An arginine on one helix of the target, an XRE family transcriptional regulator from Eggerthella, was the most distinctive residue of the binding site, where it faced a row of aspartates on a 93-residue minibinder. The structures and binding outcomes described here were all predicted by computation, and none was measured in an experiment.

Target sequence: MLGENVRRMRSYSNITKTRLALMVSIGRPLLNRIEDGTADVRLSVVTKLADSLATTPSFLLAKHSDEDIRHEIAHRKASSPVAAVRHARFY

Starting binder sequence: MSNNEKGKAAIAFALKLADENASLMTPEQEEELLDAMADFKDKINAIEESSGANVTEAQYQAGAKSIYETMKKIPGSEKMAEDFLAKLEELEQ

Structure prediction before any mutation:
Amino acid sequence: MLGENVRRMRSYSNITKTRLALMVSIGRPLLNRIEDGTADVRLSVVTKLADSLATTPSFLLAKHSDEDIRHEIAHRKASSPVAAVRHARFY
Amino acid sequence: MSNNEKGKAAIAFALKLADENASLMTPEQEEELLDAMADFKDKINAIEESSGANVTEAQYQAGAKSIYETMKKIPGSEKMAEDFLAKLEELEQ
Repeated sequence: MLGENVRRMRSYSNITKTRLALMVSIGRPLLNRIEDGTADVRLSVVTKLADSLATTPSFLLAKHSDEDIRHEIAHRKASSPVAAVRHARFY
Repeated sequence: MSNNEKGKAAIAFALKLADENASLMTPEQEEELLDAMADFKDKINAIEESSGANVTEAQYQAGAKSIYETMKKIPGSEKMAEDFLAKLEELEQ
């Protein structure tokens, strides 16, 4: 469930739709449709989403519990500009 | 470079500058700057989606100017705004 995973990865990381859309270089309307599960998403966009969320396309495309999502967020910690910048600014 | 390519490059660079200069901004100032970027990006994408075309030169200039003017409203942002202008000149070469 790509859309649900993107939404959970983004929101649990405290990243706004505006910032994620800019990072992936898509419009906010397309990001909304992706998160709602109503868009056909090109593989190139899935790859950009994964890069921006510091995870992999395979993770985003698989089924996950909330615990799996939070575990991925905790273990993706590194020099990711998204995670580091967003977290610092909202806390 | 097409106007869409210039616009995307300008937006990407503005986002980089905002990240580098985060300490200069309140959350509200940052969101206003991000919104200016996103408004321009949304326009580029809407035109591509509807007709496969590029934004006009006027639309490109308006989007870039909106970002620049939003940067200038932030006290202490002179270098960030200058760096953005330098990028815009580079894209026009």

That arginine, target Arg28, formed salt bridges with Asp35, Asp39 and Asp42 on the binder's second helix. Nearby, target Leu22 offered a hydrophobic surface to binder Leu15, Leu34, Met37 and Ala38, while a target loop running from Ser25 to Gly27 met binder Lys41 and Asn45. Each round made substitutions in the best binder so far, called the reference, and only a superior variant replaced it.

In round 1, Asp39Glu was inferior to the starting design by the score. The aspartate had paired with target Arg28, but the variant could not be placed reliably on the target. Glutamate keeps the charge and adds a methylene group, so the position probably depended on reach as well as charge.

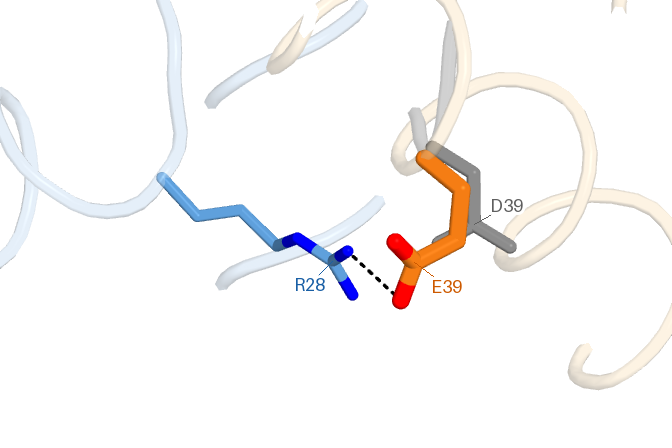
Binder substitution Asp39Glu beside target Arg28, with the old side chain in gray, the new one in orange and the target in blue. In every panel, a dashed line is a polar contact in that particular model; the text counts only contacts that most of the models share.

Round 2 tried Asp39Pro, and computed binding went down steeply. No dependable binding arrangement emerged. Proline removes the carboxylate that met target Arg28 and lacks the backbone amide hydrogen needed within a helix, so it may also have distorted the second helix.

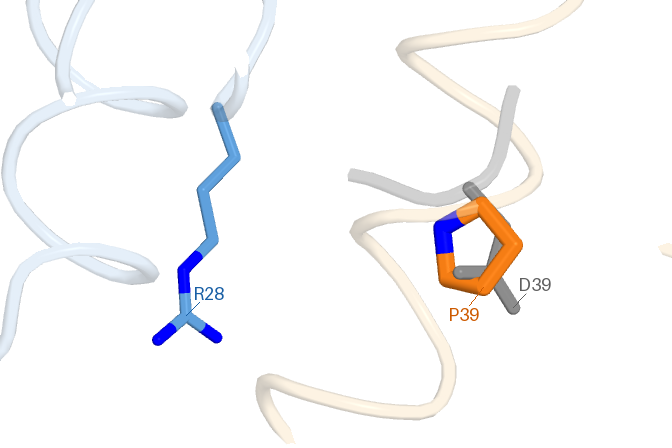
Asp39Pro, shown with target Arg28.

With Asn45Thr in round 3, the modelled interface improved greatly, and the variant became the reference. The asparagine, on the second helix, had rested against target Ile26 and Gly27, whereas threonine only grazed them. A more compact side chain may have sat more comfortably beside this loop, although the lighter contact did not by itself explain so large a gain.

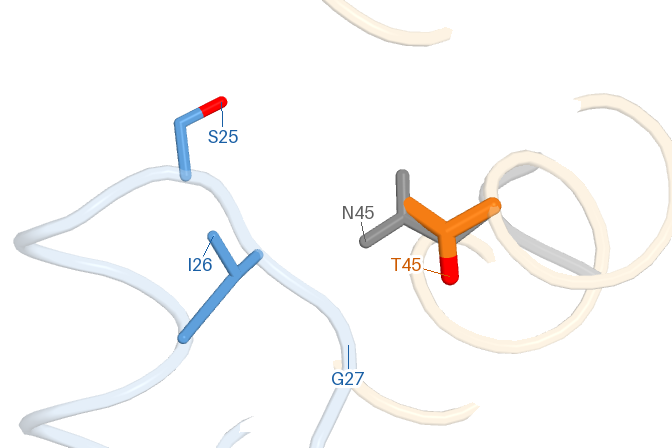
Asn45Thr next to target Ser25, Ile26 and Gly27.

Round 4 combined Leu34Phe with Asp39Ala and was far inferior by the score. Leu34 had lain against target Arg19 and Leu22, and Asp39 had paired with target Arg28; the new contacts were uncertain. Crowding by the aromatic ring, loss of the charge, or both could have been responsible.

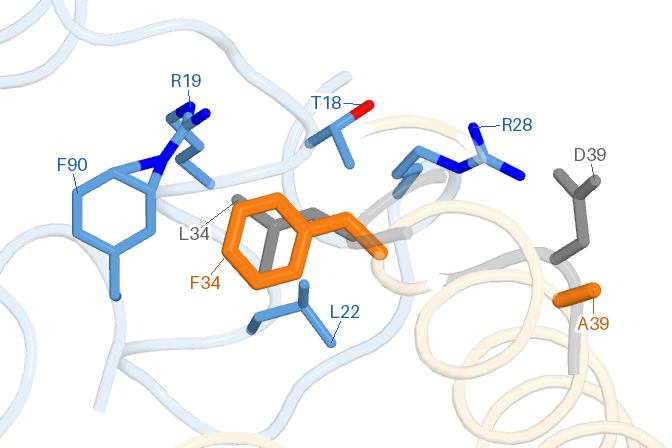
Leu34Phe and Asp39Ala among target Thr18, Arg19, Leu22, Arg28 and Phe90.

Met37Gln and Asp39Asn, made together in round 5, sent computed binding sharply down. Glutamine still touched target Leu22, but brought a polar amide to a surface that methionine had covered with a nonpolar chain. Asparagine replaced the salt bridge to target Arg28 with a hydrogen bond. Both contacts survived in plausibly weaker forms, and their effects could not be separated.

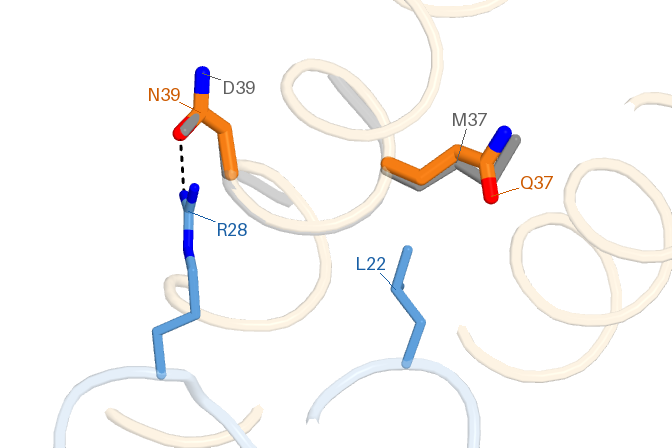
Met37Gln and Asp39Asn with target Leu22 and Arg28.

In round 6, Asp42Tyr made the modelled interface deteriorate severely. Asp42 had hydrogen-bonded to the backbone of target Arg28, paired with its charged side chain, and nestled against both it and target Pro29. The variant had no well-defined placement, and a large neutral ring seemed unlikely to reproduce that close polar fit.

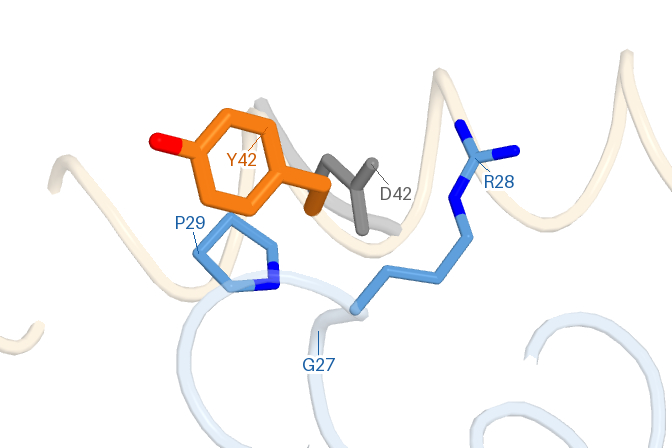
Asp42Tyr, laid onto the earlier design's pose, with target Gly27, Arg28 and Pro29.

Round 7 introduced Ile11Met in the first helix, and the result was far inferior by the score. Isoleucine had only brushed target Leu22, and the position of the methionine variant was unresolved. So marginal a contact did not account for the loss, which might instead have reflected packing within the binder.

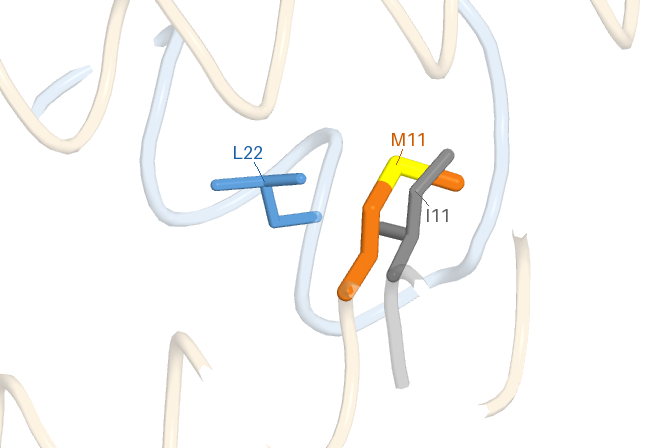
Ile11Met near target Leu22.

Asp19Asn and Phe40Leu came together in round 8, and computed binding went up, so both joined Thr45 in the reference. In the first helix, Asn19 made a hydrogen bond to target Arg19 where the aspartate had made a salt bridge. Neither side chain at binder position 40 touched the target consistently. Elsewhere, binder Glu31 settled against target Thr16 and hydrogen-bonded to it. A small adjustment of the helices was possible, but this round alone could not assign the gain to either substitution.

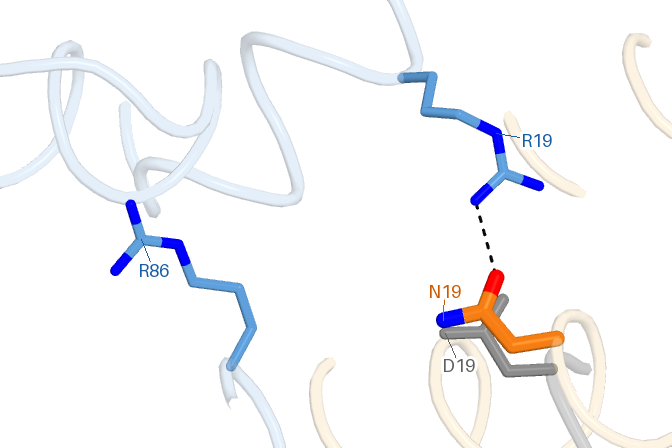
Asp19Asn with target Arg19 and Arg86.

After Met37His in round 9, the modelled interface deteriorated greatly. Histidine still met target Leu22, but binder Asn19 lost its hydrogen bond to target Arg19, and binder Lys41 drew away from target Ile26. A rigid, polar ring probably suited the leucine less well than flexible methionine, with effects that spread across the interface.

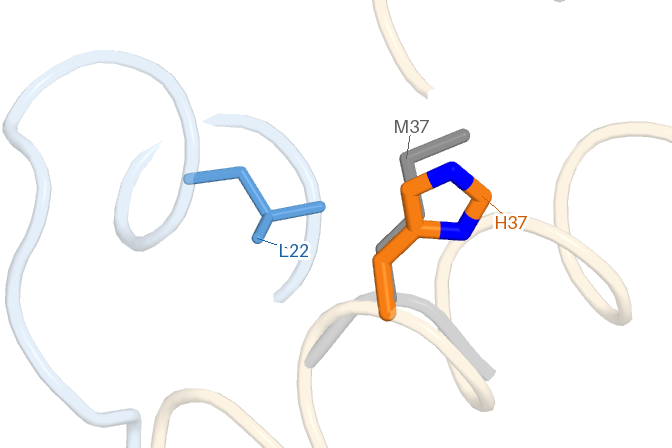
Met37His beside target Leu22.

Round 10 paired Ala38Gln with Asp39Gln, and computed binding dropped a long way. Ala38 had been tucked against target Leu22 and Arg28, next to the salt bridge made by Asp39. No trustworthy model of the new complex was obtained, leaving added bulk and lost charge as equally plausible causes.

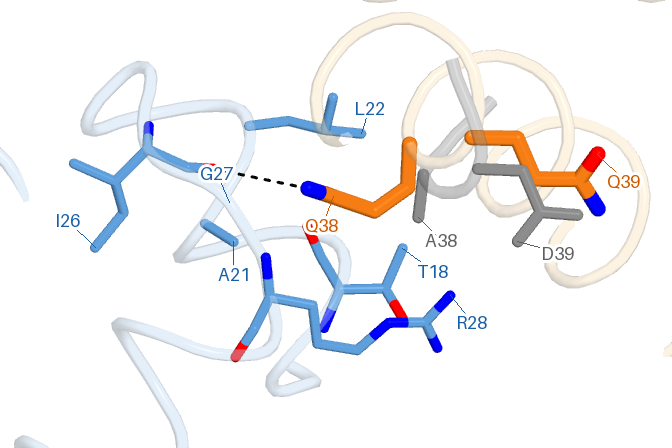
Ala38Gln and Asp39Gln with target residues including Leu22, Ile26 and Arg28.

Glu31Pro, in round 11, was much inferior by the score. The glutamate, early in the second helix, had hydrogen-bonded to target Thr16 and Thr18. Proline has no side-chain group for such bonds and may have strained the helix, though how the variant sat on the target remained unclear.

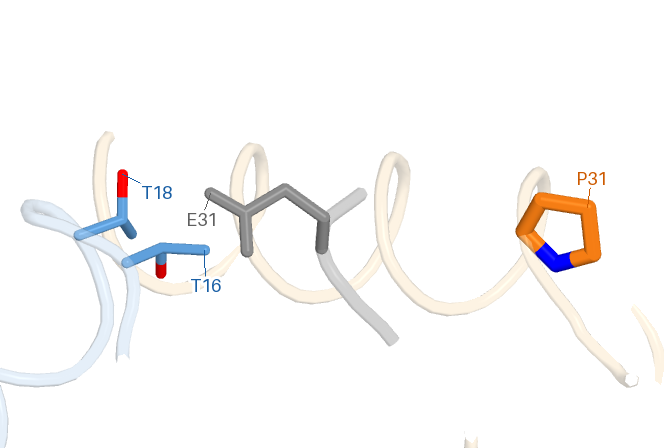
Glu31Pro, superimposed on the earlier design's pose, with target Thr16 and Thr18.

Round 12 brought Ala38Asn and Lys41Asn, and the modelled interface deteriorated sharply. Asn38 kept the alanine's contacts and added a hydrogen bond to the backbone of target Thr18. Lys41 had hydrogen-bonded to target Ser25 and lain along the loop; Asn41 instead touched target Leu22 and bonded to the backbone of target Ile26. Binder Thr45 gained a bond to the backbone of target Gly27, but binder Glu31 and Asp35 lost theirs to target Thr16 and Thr18, respectively. The new hydrogen bonds perhaps failed to repay the cost of stripping water from amides beside a leucine.

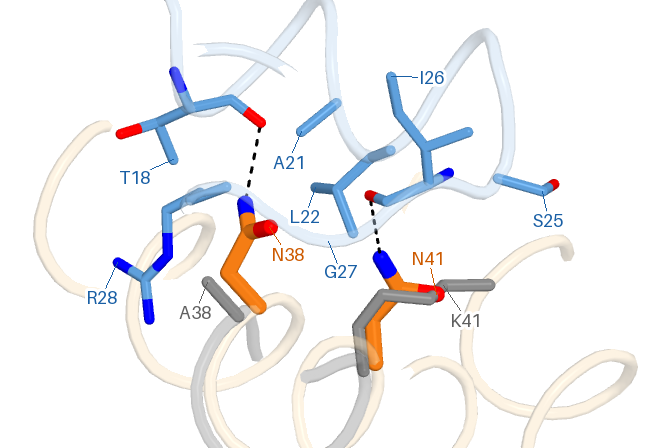
Ala38Asn and Lys41Asn with target residues including Thr18, Leu22, Ser25, Ile26 and Arg28.

With Met37Leu and Ile44Leu in round 13, computed binding fell heavily. Leu37 contacted target Leu22 as methionine had, and binder position 44 had no lasting contact with the target before or after. The contacts therefore offered no explanation, although either change in side-chain shape could have altered the packing.

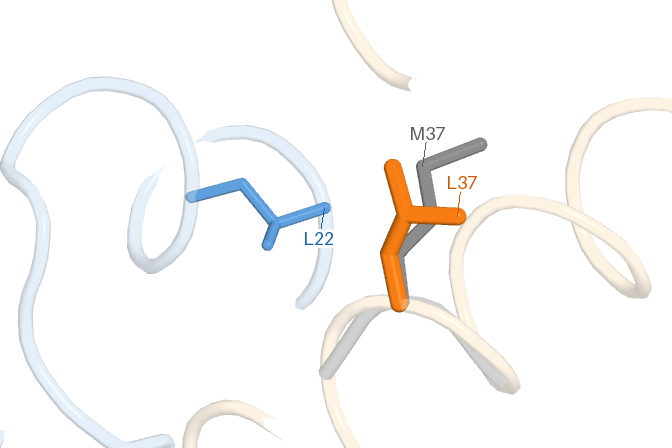
Met37Leu alongside target Leu22.

Round 14 tested Ala38Trp alone, which proved far inferior by the score. The variant found no convincing position on the target. Since a mere methyl group had been enough to reach target Leu22 and Arg28, there was probably no room for an indole ring.

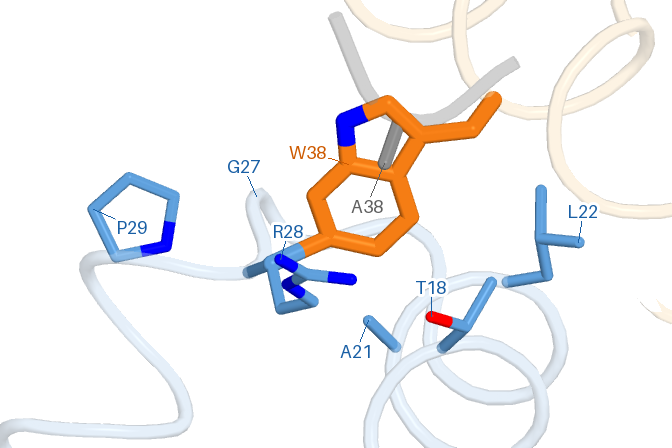
Ala38Trp amid target Thr18, Ala21, Leu22, Gly27, Arg28 and Pro29.

In round 15, Asp35Trp with Ala38Tyr caused the modelled interface to deteriorate drastically. Asp35 had hydrogen-bonded to target Thr18 and paired with target Arg28, and the contacts of the aromatic replacements could not be established. The result agreed with a shortage of space at binder position 38, but losing the acid could also have contributed.

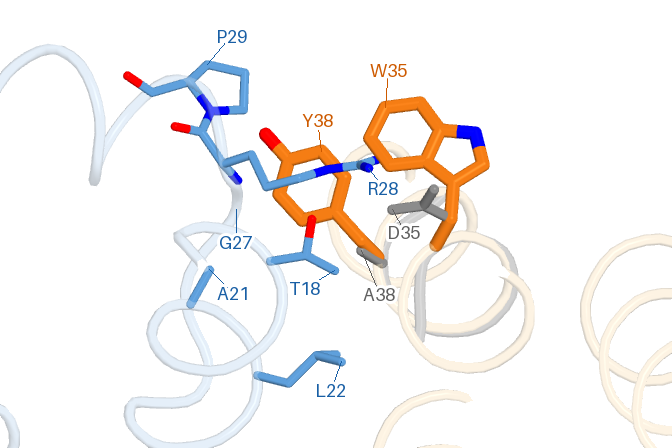
Asp35Trp and Ala38Tyr, laid onto the earlier design's pose, with target residues including Thr18, Leu22 and Arg28.

Asp42Ala followed in round 16, and computed binding went far down. Alanine could supply neither the salt bridge to target Arg28 nor the hydrogen bond to its backbone, and the complex was poorly defined. A small neutral residue had now fared badly here, as had a large one, suggesting that the carboxylate itself mattered.

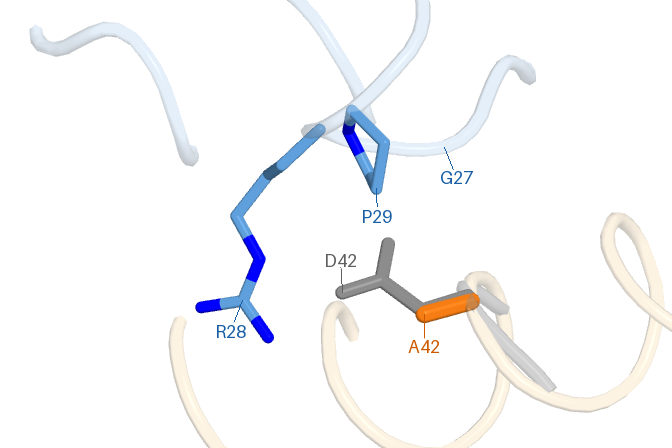
Asp42Ala, overlaid on the earlier design's pose, with target Gly27, Arg28 and Pro29.

Round 17 made Lys41Met, which was superior by the score and entered the reference. Methionine gave up the hydrogen bond to target Ser25 but still lay against that residue and target Ile26. Binder Thr45 now bonded to the backbone of target Gly27 and pressed against both it and target Leu30. Toward the other end of the helix, binder Glu31 left target Thr16, and binder Leu34 left target Arg19. An uncharged, nonpolar chain probably suited the isoleucine, and removing a positive charge may have helped near a site rich in arginine.

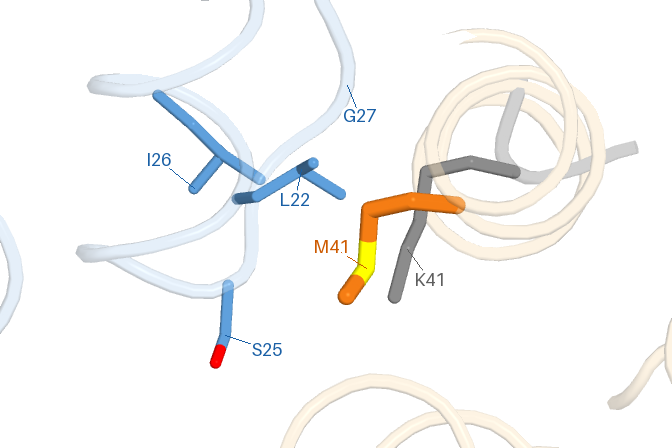
Lys41Met with target Leu22, Ser25, Ile26 and Gly27.

With Asp42Glu in round 18, computed binding went down. Glutamate preserved the aspartate's interactions with target Arg28 and Pro29 and also touched target Gly27. Binder Leu34 regained target Arg19, but binder Thr45 lost its hold on target Gly27 and Leu30. The longer acid seemed to keep its own partners at the expense of its neighbor one helical turn away.

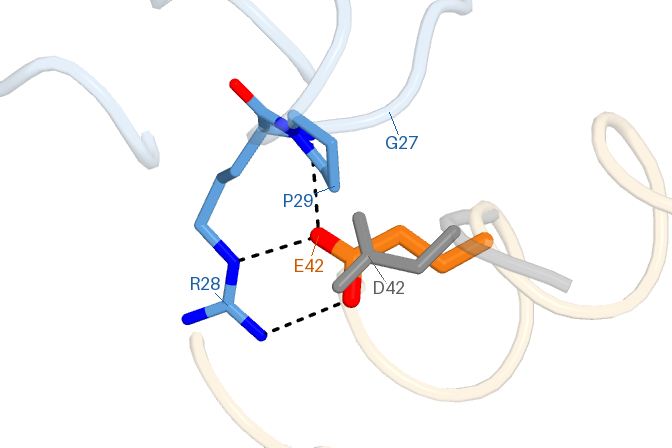
Asp42Glu beside target Gly27, Arg28 and Pro29.

In round 19, Asn19Asp left computed binding essentially unchanged, and the reference kept its asparagine. The hydrogen bond to target Arg19 became a salt bridge again, and binder Leu34 touched that arginine once more. This indifference to charge suggested that Phe40Leu had supplied the gain in round 8, although the comparison was now made with Met41 present.

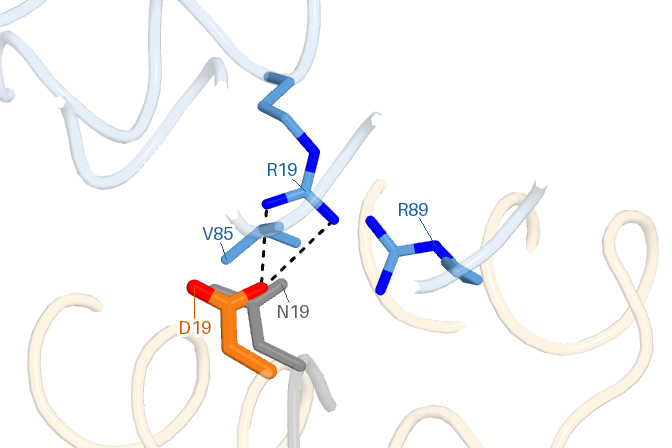
Asn19Asp with target Arg19, Val85 and Arg89.

The best design overall was thus the reference from round 17, carrying Asp19Asn, Phe40Leu, Lys41Met and Asn45Thr. It was far superior to the start by the score, and its interface was predicted with confidence.

Final binder sequence: MSNNEKGKAAIAFALKLANENASLMTPEQEEELLDAMADLMDKITAIEESSGANVTEAQYQAGAKSIYETMKKIPGSEKMAEDFLAKLEELEQ

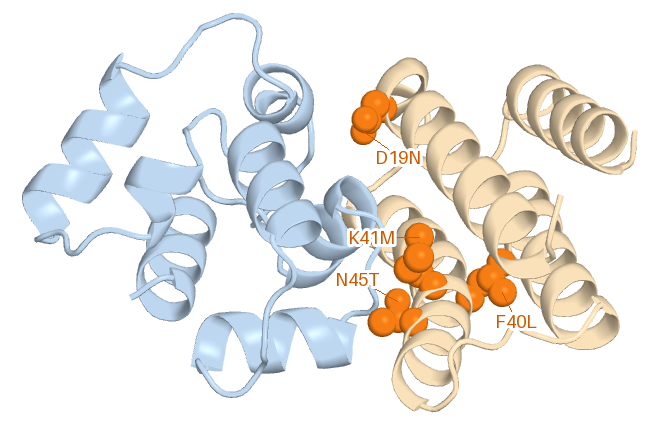
The whole final complex, with the target in pale blue, the binder in pale orange and the side chains that differ from the start as orange spheres.

Against this target, the predictions favored a helix presenting short acidic side chains to target Arg28 from binder positions 35, 39 and 42. Even glutamate was inferior to aspartate at 39 and 42, while position 35 was never changed alone. Binder Glu30 and Glu49, neither of which was varied, extended the charge pairing to target Arg19, Arg89 and Arg33. Binder position 19 accepted either aspartate or asparagine.

Around target Leu22, the favored binder offered the nonpolar side chains of Leu15, Leu34 and Met37, retained Ile11, and kept a small alanine at 38. Along the target loop, the predictions preferred methionine at binder position 41 and a compact threonine at 45, with Leu40 probably helping from outside the interface. They argued against proline in the second helix, polar residues at 37, larger residues at 38, and any lengthening or neutralizing of the aspartates at 39 and 42.